Substitutions in an antibody Fv modelled against an Enterobacterales antitoxin

The target was the antitoxin Xre/MbcA/ParS-like toxin-binding domain-containing protein from Enterobacterales.

Target sequence: MSGVGSLNREDVHQLATQLFEGNESAAQKWCHEPNRALRWQPPEELMGSESGIQTVIALITRLEQGVYS

Starting Fv, numbered sequentially along each chain: VH: QVQLVQSGAEVKKPGSSVKVSCKASGGTSNSISVSWVRQAPGQGLEYLGYIFPVVDWANYNEKFKGRVTITADKSTSTAYMELSSLRSEDTAVYYCARYKGNILSGGPPGDVWGQGTMVTVSS VL: DVVMTQSPLSLPVTLGQPASISCRSSQSLLESDGDILLNWFQQRPGQSPRRLIYKVSDRDSGVPDRFSGSGSGTDFTLKISRVEAEDVGVYYCMQLKGLQYTFGQGTKLEIK

The predicted pose of the binder on its target:
Amino acid sequence: MSGVGSLNREDVHQLATQLFEGNESAAQKWCHEPNRALRWQPPEELMGSESGIQTVIALITRLEQGVYS
Amino acid sequence: QVQLVQSGAEVKKPGSSVKVSCKASGGTSNSISVSWVRQAPGQGLEYLGYIFPVVDWANYNEKFKGRVTITADKSTSTAYMELSSLRSEDTAVYYCARYKGNILSGGPPGDVWGQGTMVTVSS
Amino acid sequence: DVVMTQSPLSLPVTLGQPASISCRSSQSLLESDGDILLNWFQQRPGQSPRRLIYKVSDRDSGVPDRFSGSGSGTDFTLKISRVEAEDVGVYYCMQLKGLQYTFGQGTKLEIK
Repeated sequence: MSGVGSLNREDVHQLATQLFEGNESAAQKWCHEPNRALRWQPPEELMGSESGIQTVIALITRLEQGVYS
Repeated sequence: QVQLVQSGAEVKKPGSSVKVSCKASGGTSNSISVSWVRQAPGQGLEYLGYIFPVVDWANYNEKFKGRVTITADKSTSTAYMELSSLRSEDTAVYYCARYKGNILSGGPPGDVWGQGTMVTVSS
Repeated sequence: DVVMTQSPLSLPVTLGQPASISCRSSQSLLESDGDILLNWFQQRPGQSPRRLIYKVSDRDSGVPDRFSGSGSGTDFTLKISRVEAEDVGVYYCMQLKGLQYTFGQGTKLEIK
């Protein structure tokens, strides 16, 4: 249950920026582009709900661990 | 090139807690978004959890039932793993590990592991 | 939890001969858009683990091309085309479906 829950949209944007090693422009672009792992929805479109945010966090976690190109 | 250096070996009594540190250095970012993995003597690898320090978010292996806590200090590029209510079964080498991360530069993928920290739990 | 089962657990091999290690998952590792998140790790004697293969078949940097991964669904294989002395160690598969990551038991590769 740890890691479930109370991150908000701004937190996810910070995670995305970290994923791109501080490149905020690339992170914002990534958040607004359709993403295959998200059934071609942009990450931003999922961030309106807690479950959508968790889905994006799971994707970012896998990307940080070098498992998704 | 980033390196992960862990704290030294510890001997603990059952029922106590241990806190292992993992410091990143030598890289351009020195991110401490790390996973923790342990290995009991003669046994396989077991995942403990993962942390995103930038948002102070951690995910844990539910097997440990809230006994594990993973934290980070961004100002010192150091992650910590604390295991409470120690049992003899917790005797293991504890590792931290992270992705090398070349998303922006397009470099080849890989991982980096700490040297491991032996924790011995004995009465 | 997803259980990962490796076979064999002990693998003596003659230098220069091929080796094959199997890993089976208790459920499909297929993610929502067709990715399969299955990694292979090597641990040489006295060393920390090192990732060799990610996403079933992609080699990490510096991993010799004699290592290859394959598989789908629940059945995965790591192959070493010609075993060298430096390949001695324990090999682990790991699944990353969801956030509850699990390893196989390990396969100890030895030169006979």

Nothing was measured at the bench; every structure and outcome was a computed prediction.

Design 1 was VH V54F + VH L104I + VL L99I. In the starting Fv, VH V54 lay against target Q14 and Q18, VH L104 against target F20 and E21, and VL L99 against target T61. The variant was predicted to bind less strongly, so the start remained the current lead. VH F54 kept target Q18 but lost Q14, VH I104 traded target E21 for L19, and VL I99 moved to target A58. Any of these changes in shape could have spoiled the fit.

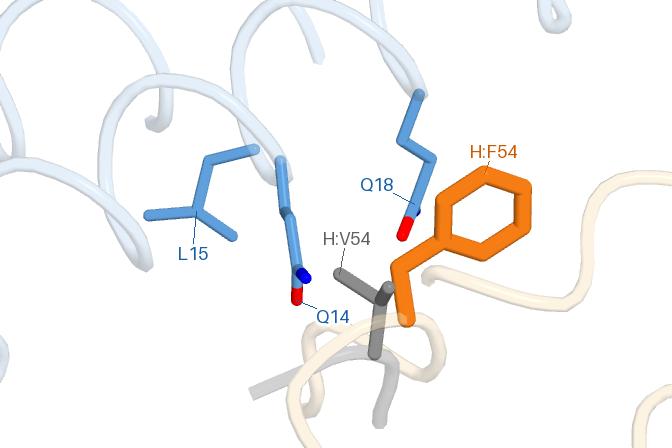
VH V54F beside target Q14, L15 and Q18, with the old side chain gray, the new one orange and target residues blue. These views use one predicted model apiece and draw its polar contacts as dashes; some don't hold up in repeat predictions, and the text doesn't count them.

Design 2 was VH V54I + VL D35N + VL L37W. It altered the same valine, an aspartate that formed a salt bridge with target R36 and touched Y68, and a leucine resting on target R62. With these in place, the modelled binder plausibly bound worse, and it was dropped. VL W37 added target V67, but VL N35 had no stable contact and VH I54 lost target Q14. The missing charge pair or the extra bulk at VH 54 may have contributed.

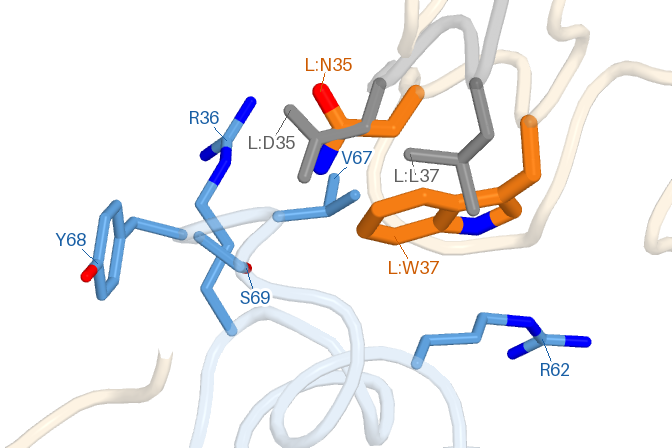
VL L37W + VL D35N with target R36, R62, V67 and Y68.

Design 3 was VH V54E + VH W57N + VL Y101Q. Near the valine, VH W57 had covered target G3, L7 and I57, while VL Y101 met target Q65. The variant performed worse than the current lead in the prediction and was set aside. It could not be placed reliably on the target, perhaps because polar side chains had replaced so much nonpolar packing surface.

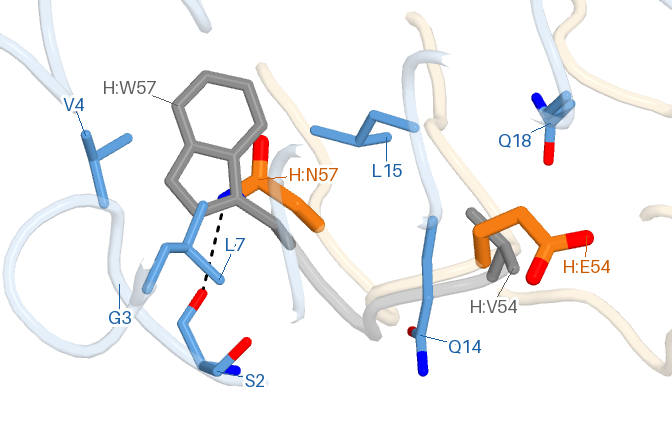
VH W57N + VH V54E with target G3, L7, Q14 and Q18.

Design 4 was VH I32V + VL S32P. VH I32, in CDR-H1, had no consistent contact, and VL S32, in CDR-L1, hydrogen-bonded to the backbone of target A37. Predicted binding was stronger, and this became the current lead. VH V32 settled against target Q18, L19 and E64, with a backbone hydrogen bond to E64. Its neighbours VH S31 and S33 gained hydrogen bonds to target Q18 and E64 respectively, while VL P32 made no lasting contact. The smaller valine may have let CDR-H1 sit closer, although neither substitution was tested alone.

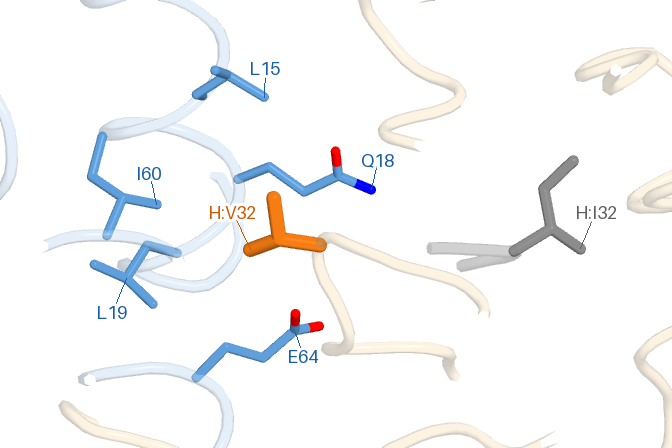
VH I32V with target Q18, L19 and E64, the old binder overlaid on the new pose.

Design 5 was VH L104W + VL L37I + VL L96I. In CDR-H3, VH L104 had touched target F20, E21, N23 and A26, with a backbone hydrogen bond to E21. VL L37 met target R62 and V67, and VL L96 grazed target Q65. With these substitutions, the binder was expected to bind about the same, and the current lead stood. VH W104 kept only target F20 and VL I37 only target R62. Firmer packing of VL I96 against target Q65 possibly offset those losses.

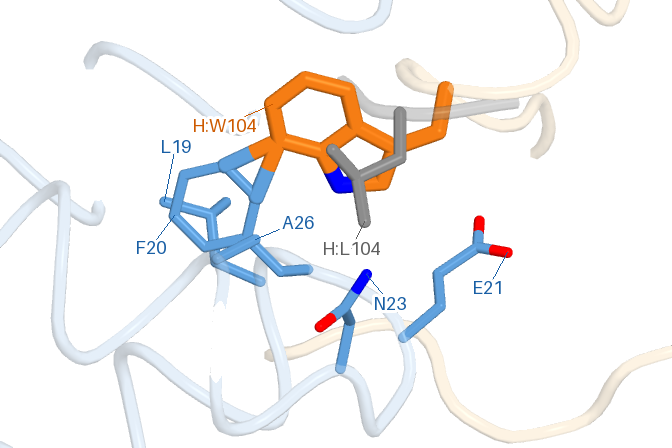
VH L104W with target F20, E21, N23 and A26.

Design 6 was VH S105T + VL D35N. The serine backbone had hydrogen-bonded to target E21, and the aspartate by now only brushed target V67 and Y68. Against the target, the variant was computed to do worse than the current lead and was not kept. VH T105 scarcely reached target E21, and nearby VH I103 lost target L19 and F20, although VL N35 leaned on target Y68. The branched threonine may have disturbed CDR-H3.

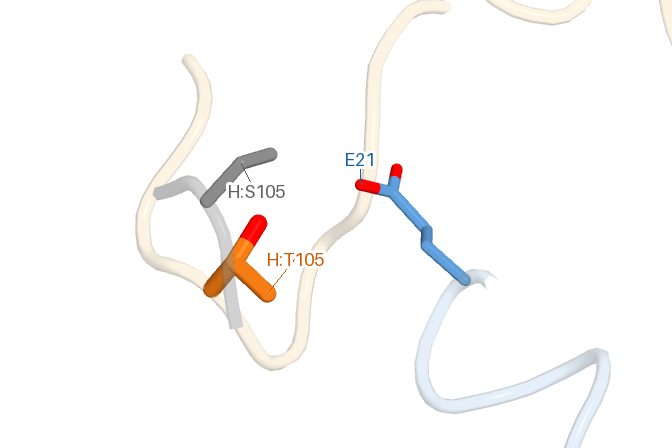
VH S105T beside target E21.

Design 7 was VH F52I + VH A58Y + VH S105N. In CDR-H2, VH F52 had rested on target L15 and I57, and VH A58 skimmed target S2, G3 and V4. VH S105 supplied its bond to target E21. The variant was predicted to bind far less strongly and was discarded. No dependable pose emerged, so removal of the aromatic ring and crowding of the target's N-terminus were only candidate explanations.

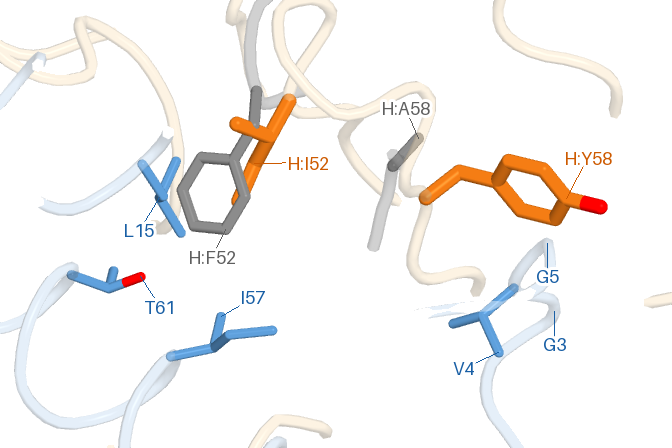
VH A58Y + VH F52I with target G3, V4, L15 and I57.

Design 8 was VH S31R + VH F52V + VH N59E. It replaced the same phenylalanine, a serine whose backbone bonded to target Q18, and an asparagine in faint contact with target S2. With all three in place, modelled binding was much worse, and the current lead stayed. The complex was too uncertain to read contacts from. A second setback with a smaller aliphatic residue at VH 52 suggested that the ring mattered, without isolating it.

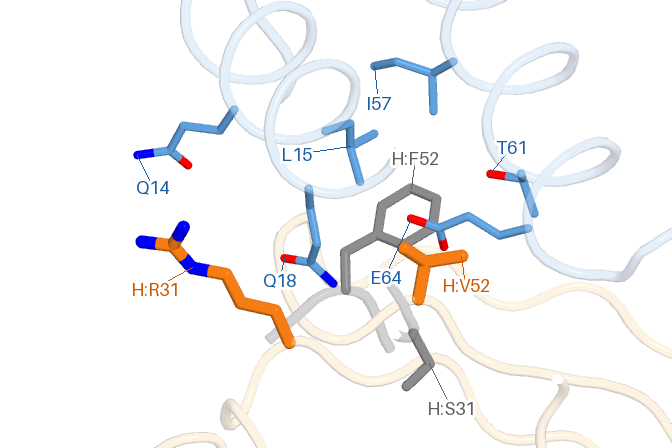
VH F52V + VH S31R with target L15, Q18 and I57.

Design 9 was VH S31L + VH Y99Q + VL D35I. VH S31 had bonded to target Q18, and VL D35 lightly met target V67 and Y68. VH Y99, in CDR-H3, lay on target E64 and Q65 and hydrogen-bonded to the latter. The variant was predicted to perform on par with the current lead and was not adopted. In a shifted pose, VH L31 and VL I35 had no steady partners, and VH Q99 bonded to the backbone of target E64 and touched Y68. VH V32 lost target L19 and E64, but new hydrogen bonds from CDR-H1 to target Q18 and Q65 may have compensated.

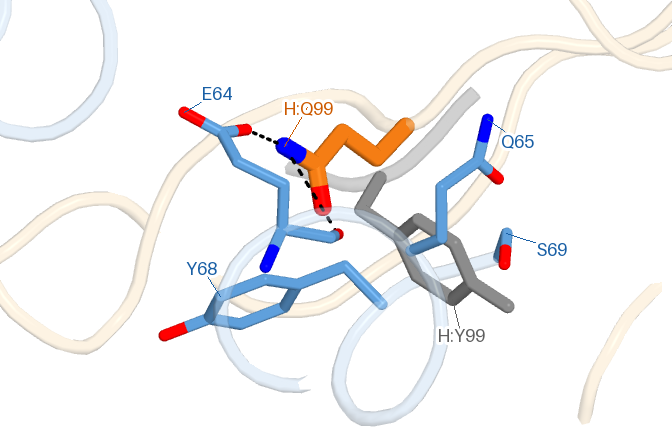
VH Y99Q with target E64, Q65 and Y68.

Design 10 was VH L104G + VL Y101Q. The leucine had spread over the target patch around F20 and E21, while the tyrosine just reached target T61 and Q65. Predicted binding was far weaker, and the pair was dropped. VH G104 only grazed target F20, the pose moved, and CDR-H1 lost backbone bonds to target Q18 and E64, though VL Q101 bonded to target Q65. Glycine probably removed useful packing and loosened the loop.

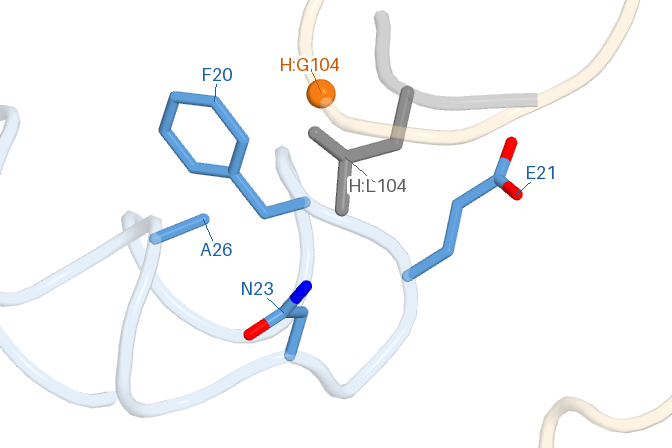
VH L104G with target F20, E21, N23 and A26.

Design 11 was VH V55Y + VH Y99N + VL K55V. VH V55 had nestled among target L7, D11, Q14 and L15, and VH Y99 engaged target E64 and Q65. VL K55 touched target V67 and bonded to its backbone. With these in place, the binder was expected to bind far worse and was set aside. There was no trustworthy pose, but tyrosine may have been too large for the space the valine filled.

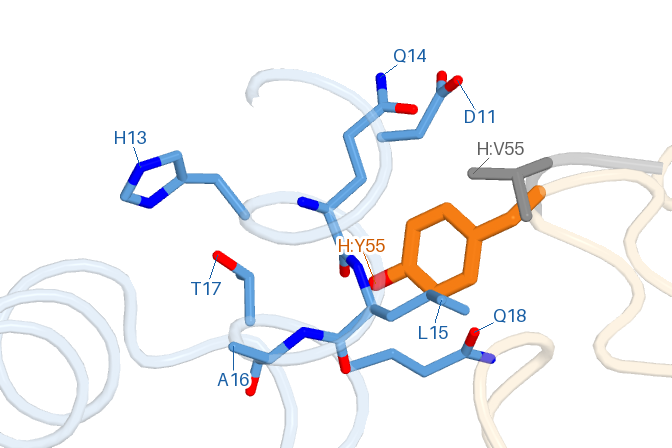
VH V55Y with target D11, Q14, L15 and Q18, the variant overlaid on the earlier pose.

Design 12 was VH N30K + VH L104M. Both original residues had contacted target E21, and the leucine also covered target F20, N23 and A26. The variant performed worse than the current lead in the prediction and was not kept. VH K30 found no stable partner, VH M104 held only target F20, and CDR-H1 lost backbone bonds. VL D35 regained its salt bridge with target R36, apparently too little to offset the VH losses.

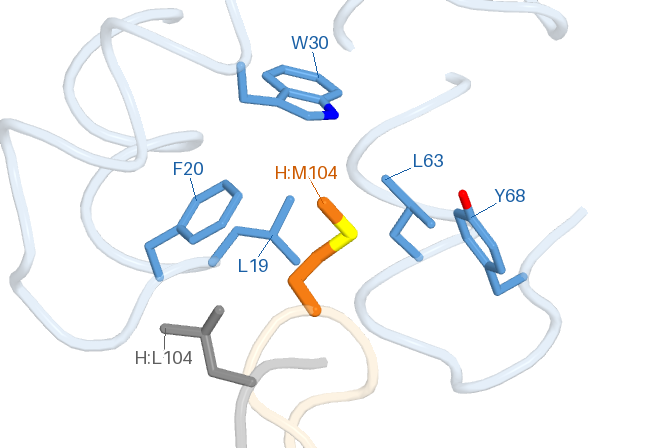
VH L104M with target L19, F20, L63 and Y68, the old binder overlaid on the new pose.

Design 13 was VH N30S + VH N102G, replacing asparagines in CDR-H1 and CDR-H3 that both lay against target E21. The variant was predicted to bind less strongly, leaving the current lead unchanged. Neither smaller residue held a contact, the pose shifted, and VH V32 came away from target L19 and E64. The asparagines may have helped position the two loops.

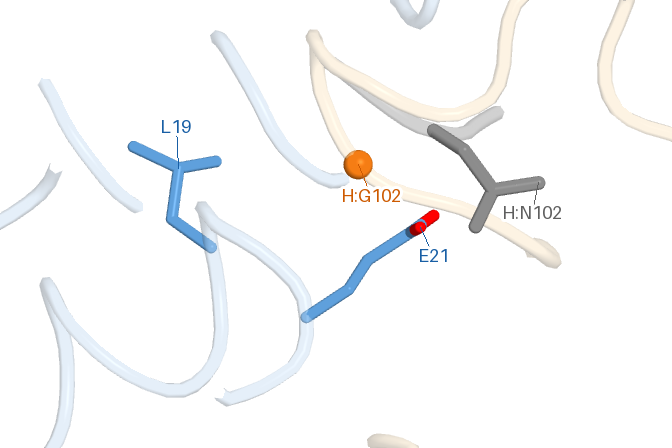
VH N102G with target L19 and E21.

Design 14 was VH W57M + VL Q100R. The tryptophan had covered target G3, L7 and I57 and hydrogen-bonded to the backbone of target G5; the glutamine had no regular contact. With this pair in place, computed binding was far worse, and it was discarded. VH M57 touched target V4 and L7 in a displaced pose, CDR-H1 lost backbone bonds, and VL R100 stayed unengaged. Methionine offers neither the broad face nor the NH donor of an indole, which made it the likelier cause.

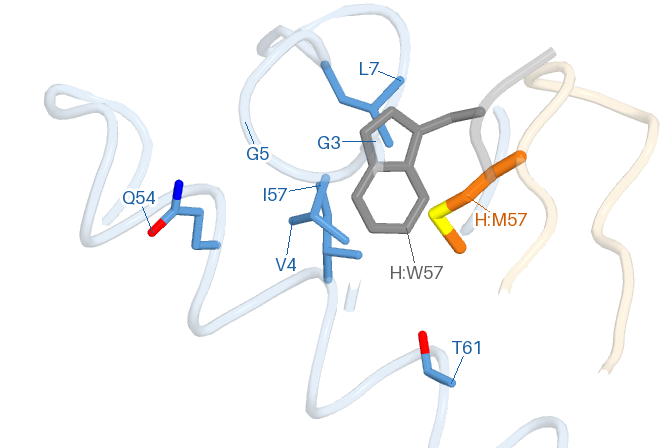
VH W57M with target G3, V4, G5, L7 and I57.

Design 15 was VH Y99N + VH G101A + VL D35N. VH Y99 had engaged target E64 and Q65, VH G101 had no stable contact, and VL D35 brushed target V67 and Y68. The variant was predicted to outperform the current lead and replaced it. VH N99 kept both neighbours without the hydrogen bond, VH A101 met target E64, and VL N35 met target V67. VH F52 and I103 added target T61 and L63 respectively, while a few contacts elsewhere lapsed. Alanine may have steadied CDR-H3, but its share was not separable. The other two substitutions had both appeared in poorer designs, a reminder that a group's outcome need not apply to each member.

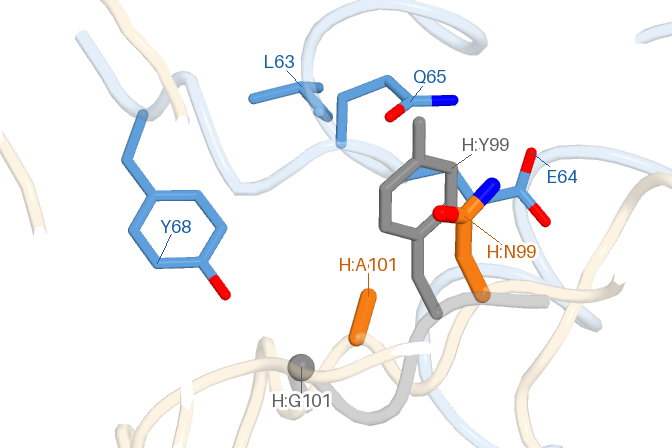
VH Y99N + VH G101A with target L63, E64, Q65 and Y68.

Design 16 was VH L104T + VL L99Y + VL Y101D. VH L104 had contacted target F20, E21 and N23. In CDR-L3, VL L99 rested on target A58 and VL Y101 skimmed target T61. With these in place, the modelled binder plausibly bound worse and was dropped. VH T104 and VL Y99 made only glancing contacts, VL D101 had no steady one, and VH Y50 and F52 lost target T61. Reduced hydrophobic packing was a likely reason.

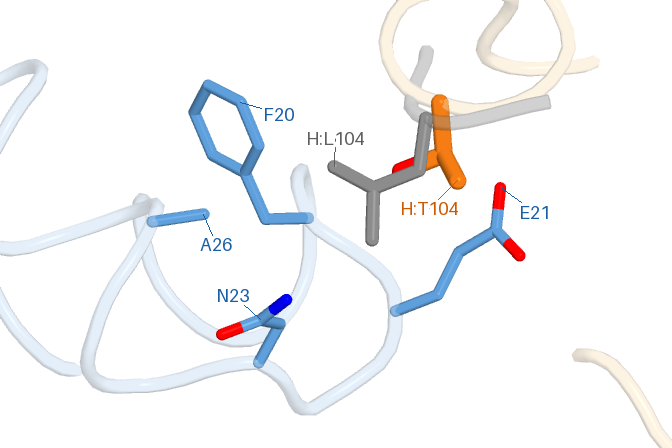
VH L104T with target F20, E21 and N23.

Design 17 was VH A58Y + VL L96T. The alanine had lightly touched target S2, and the leucine lay against target Q65. Predicted binding was far weaker, and the current lead stood. As in design 7, which shared VH A58Y, no reliable pose was found. That pointed toward excess bulk near the target's N-terminus, though the VL substitution could also have contributed.

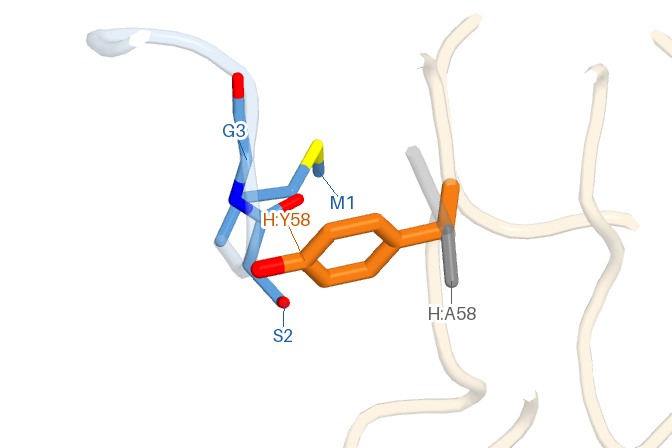
VH A58Y with target M1, S2 and G3, the variant overlaid on the earlier pose.

Design 18 was VH N99Y + VH D111V + VL L37F. VH N99 had touched target E64 and Q65, VH D111 had no consistent contact, and VL L37 lay on target R62 and V67. The variant performed better in the prediction and became the current lead. The restored tyrosine again hydrogen-bonded to target Q65, VL F37 kept the leucine's partners, and VH V32 gained target I60, although VH A101 lost target E64. The recovered bond and a broader ring at VL 37 may have helped. VH V111 made no steady contact, so its role went unexplained.

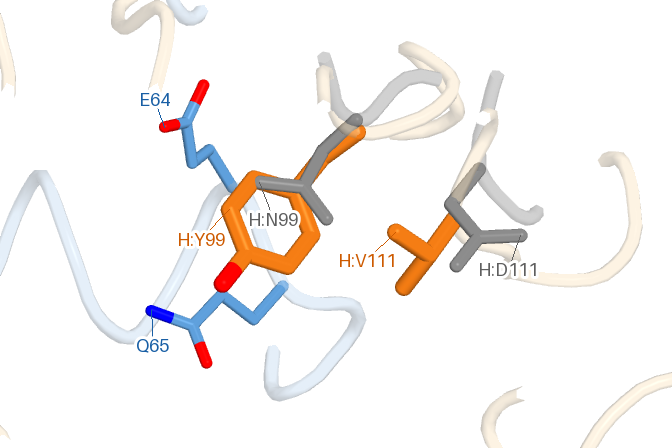
VH N99Y + VH D111V with target E64 and Q65.

Design 18 was the best overall, with a confidently modelled interface and far better predicted binding than the start. It carried VH I32V + VH G101A + VH D111V + VL S32P + VL D35N + VL L37F.

Final Fv: VH: QVQLVQSGAEVKKPGSSVKVSCKASGGTSNSVSVSWVRQAPGQGLEYLGYIFPVVDWANYNEKFKGRVTITADKSTSTAYMELSSLRSEDTAVYYCARYKANILSGGPPGVVWGQGTMVTVSS VL: DVVMTQSPLSLPVTLGQPASISCRSSQSLLEPDGNIFLNWFQQRPGQSPRRLIYKVSDRDSGVPDRFSGSGSGTDFTLKISRVEAEDVGVYYCMQLKGLQYTFGQGTKLEIK

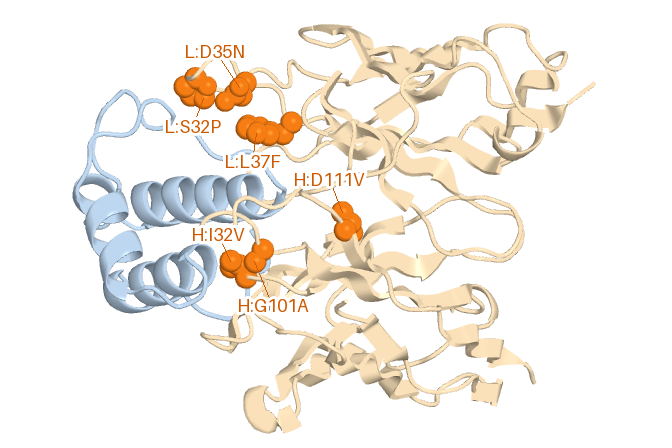
The whole final complex, with the target pale blue, the binder pale orange and side chains that differ from the start as orange spheres.

Every design combined substitutions, so preferences at single positions remained inferences. Over the target's nonpolar L7, L15 and I57 and its N-terminus, the predictions favored aromatic VH F52 and W57 alongside compact VH V54, V55 and A58. They favored valine at VH 32, with CDR-H1 hydrogen-bonding to target Q18 and E64. In CDR-H3 they favored alanine at VH 101 and hydrophobic VH I103 and L104 around target F20, with backbone bonds to target E21. Tyrosine at VH 99 suited target E64 and Q65, although asparagine and glutamine were accommodated in some combinations. At VL 37, leucine or phenylalanine covered target R62 and V67, and VL 35 did not need a negative charge.

The predictions disfavored designs that removed the rings at VH 52, VH 57 or VL 101, enlarged VH 54, 55 or 58, or put a small or polar residue at VH 104. Among replacements for that leucine, only tryptophan appeared in a design that held level.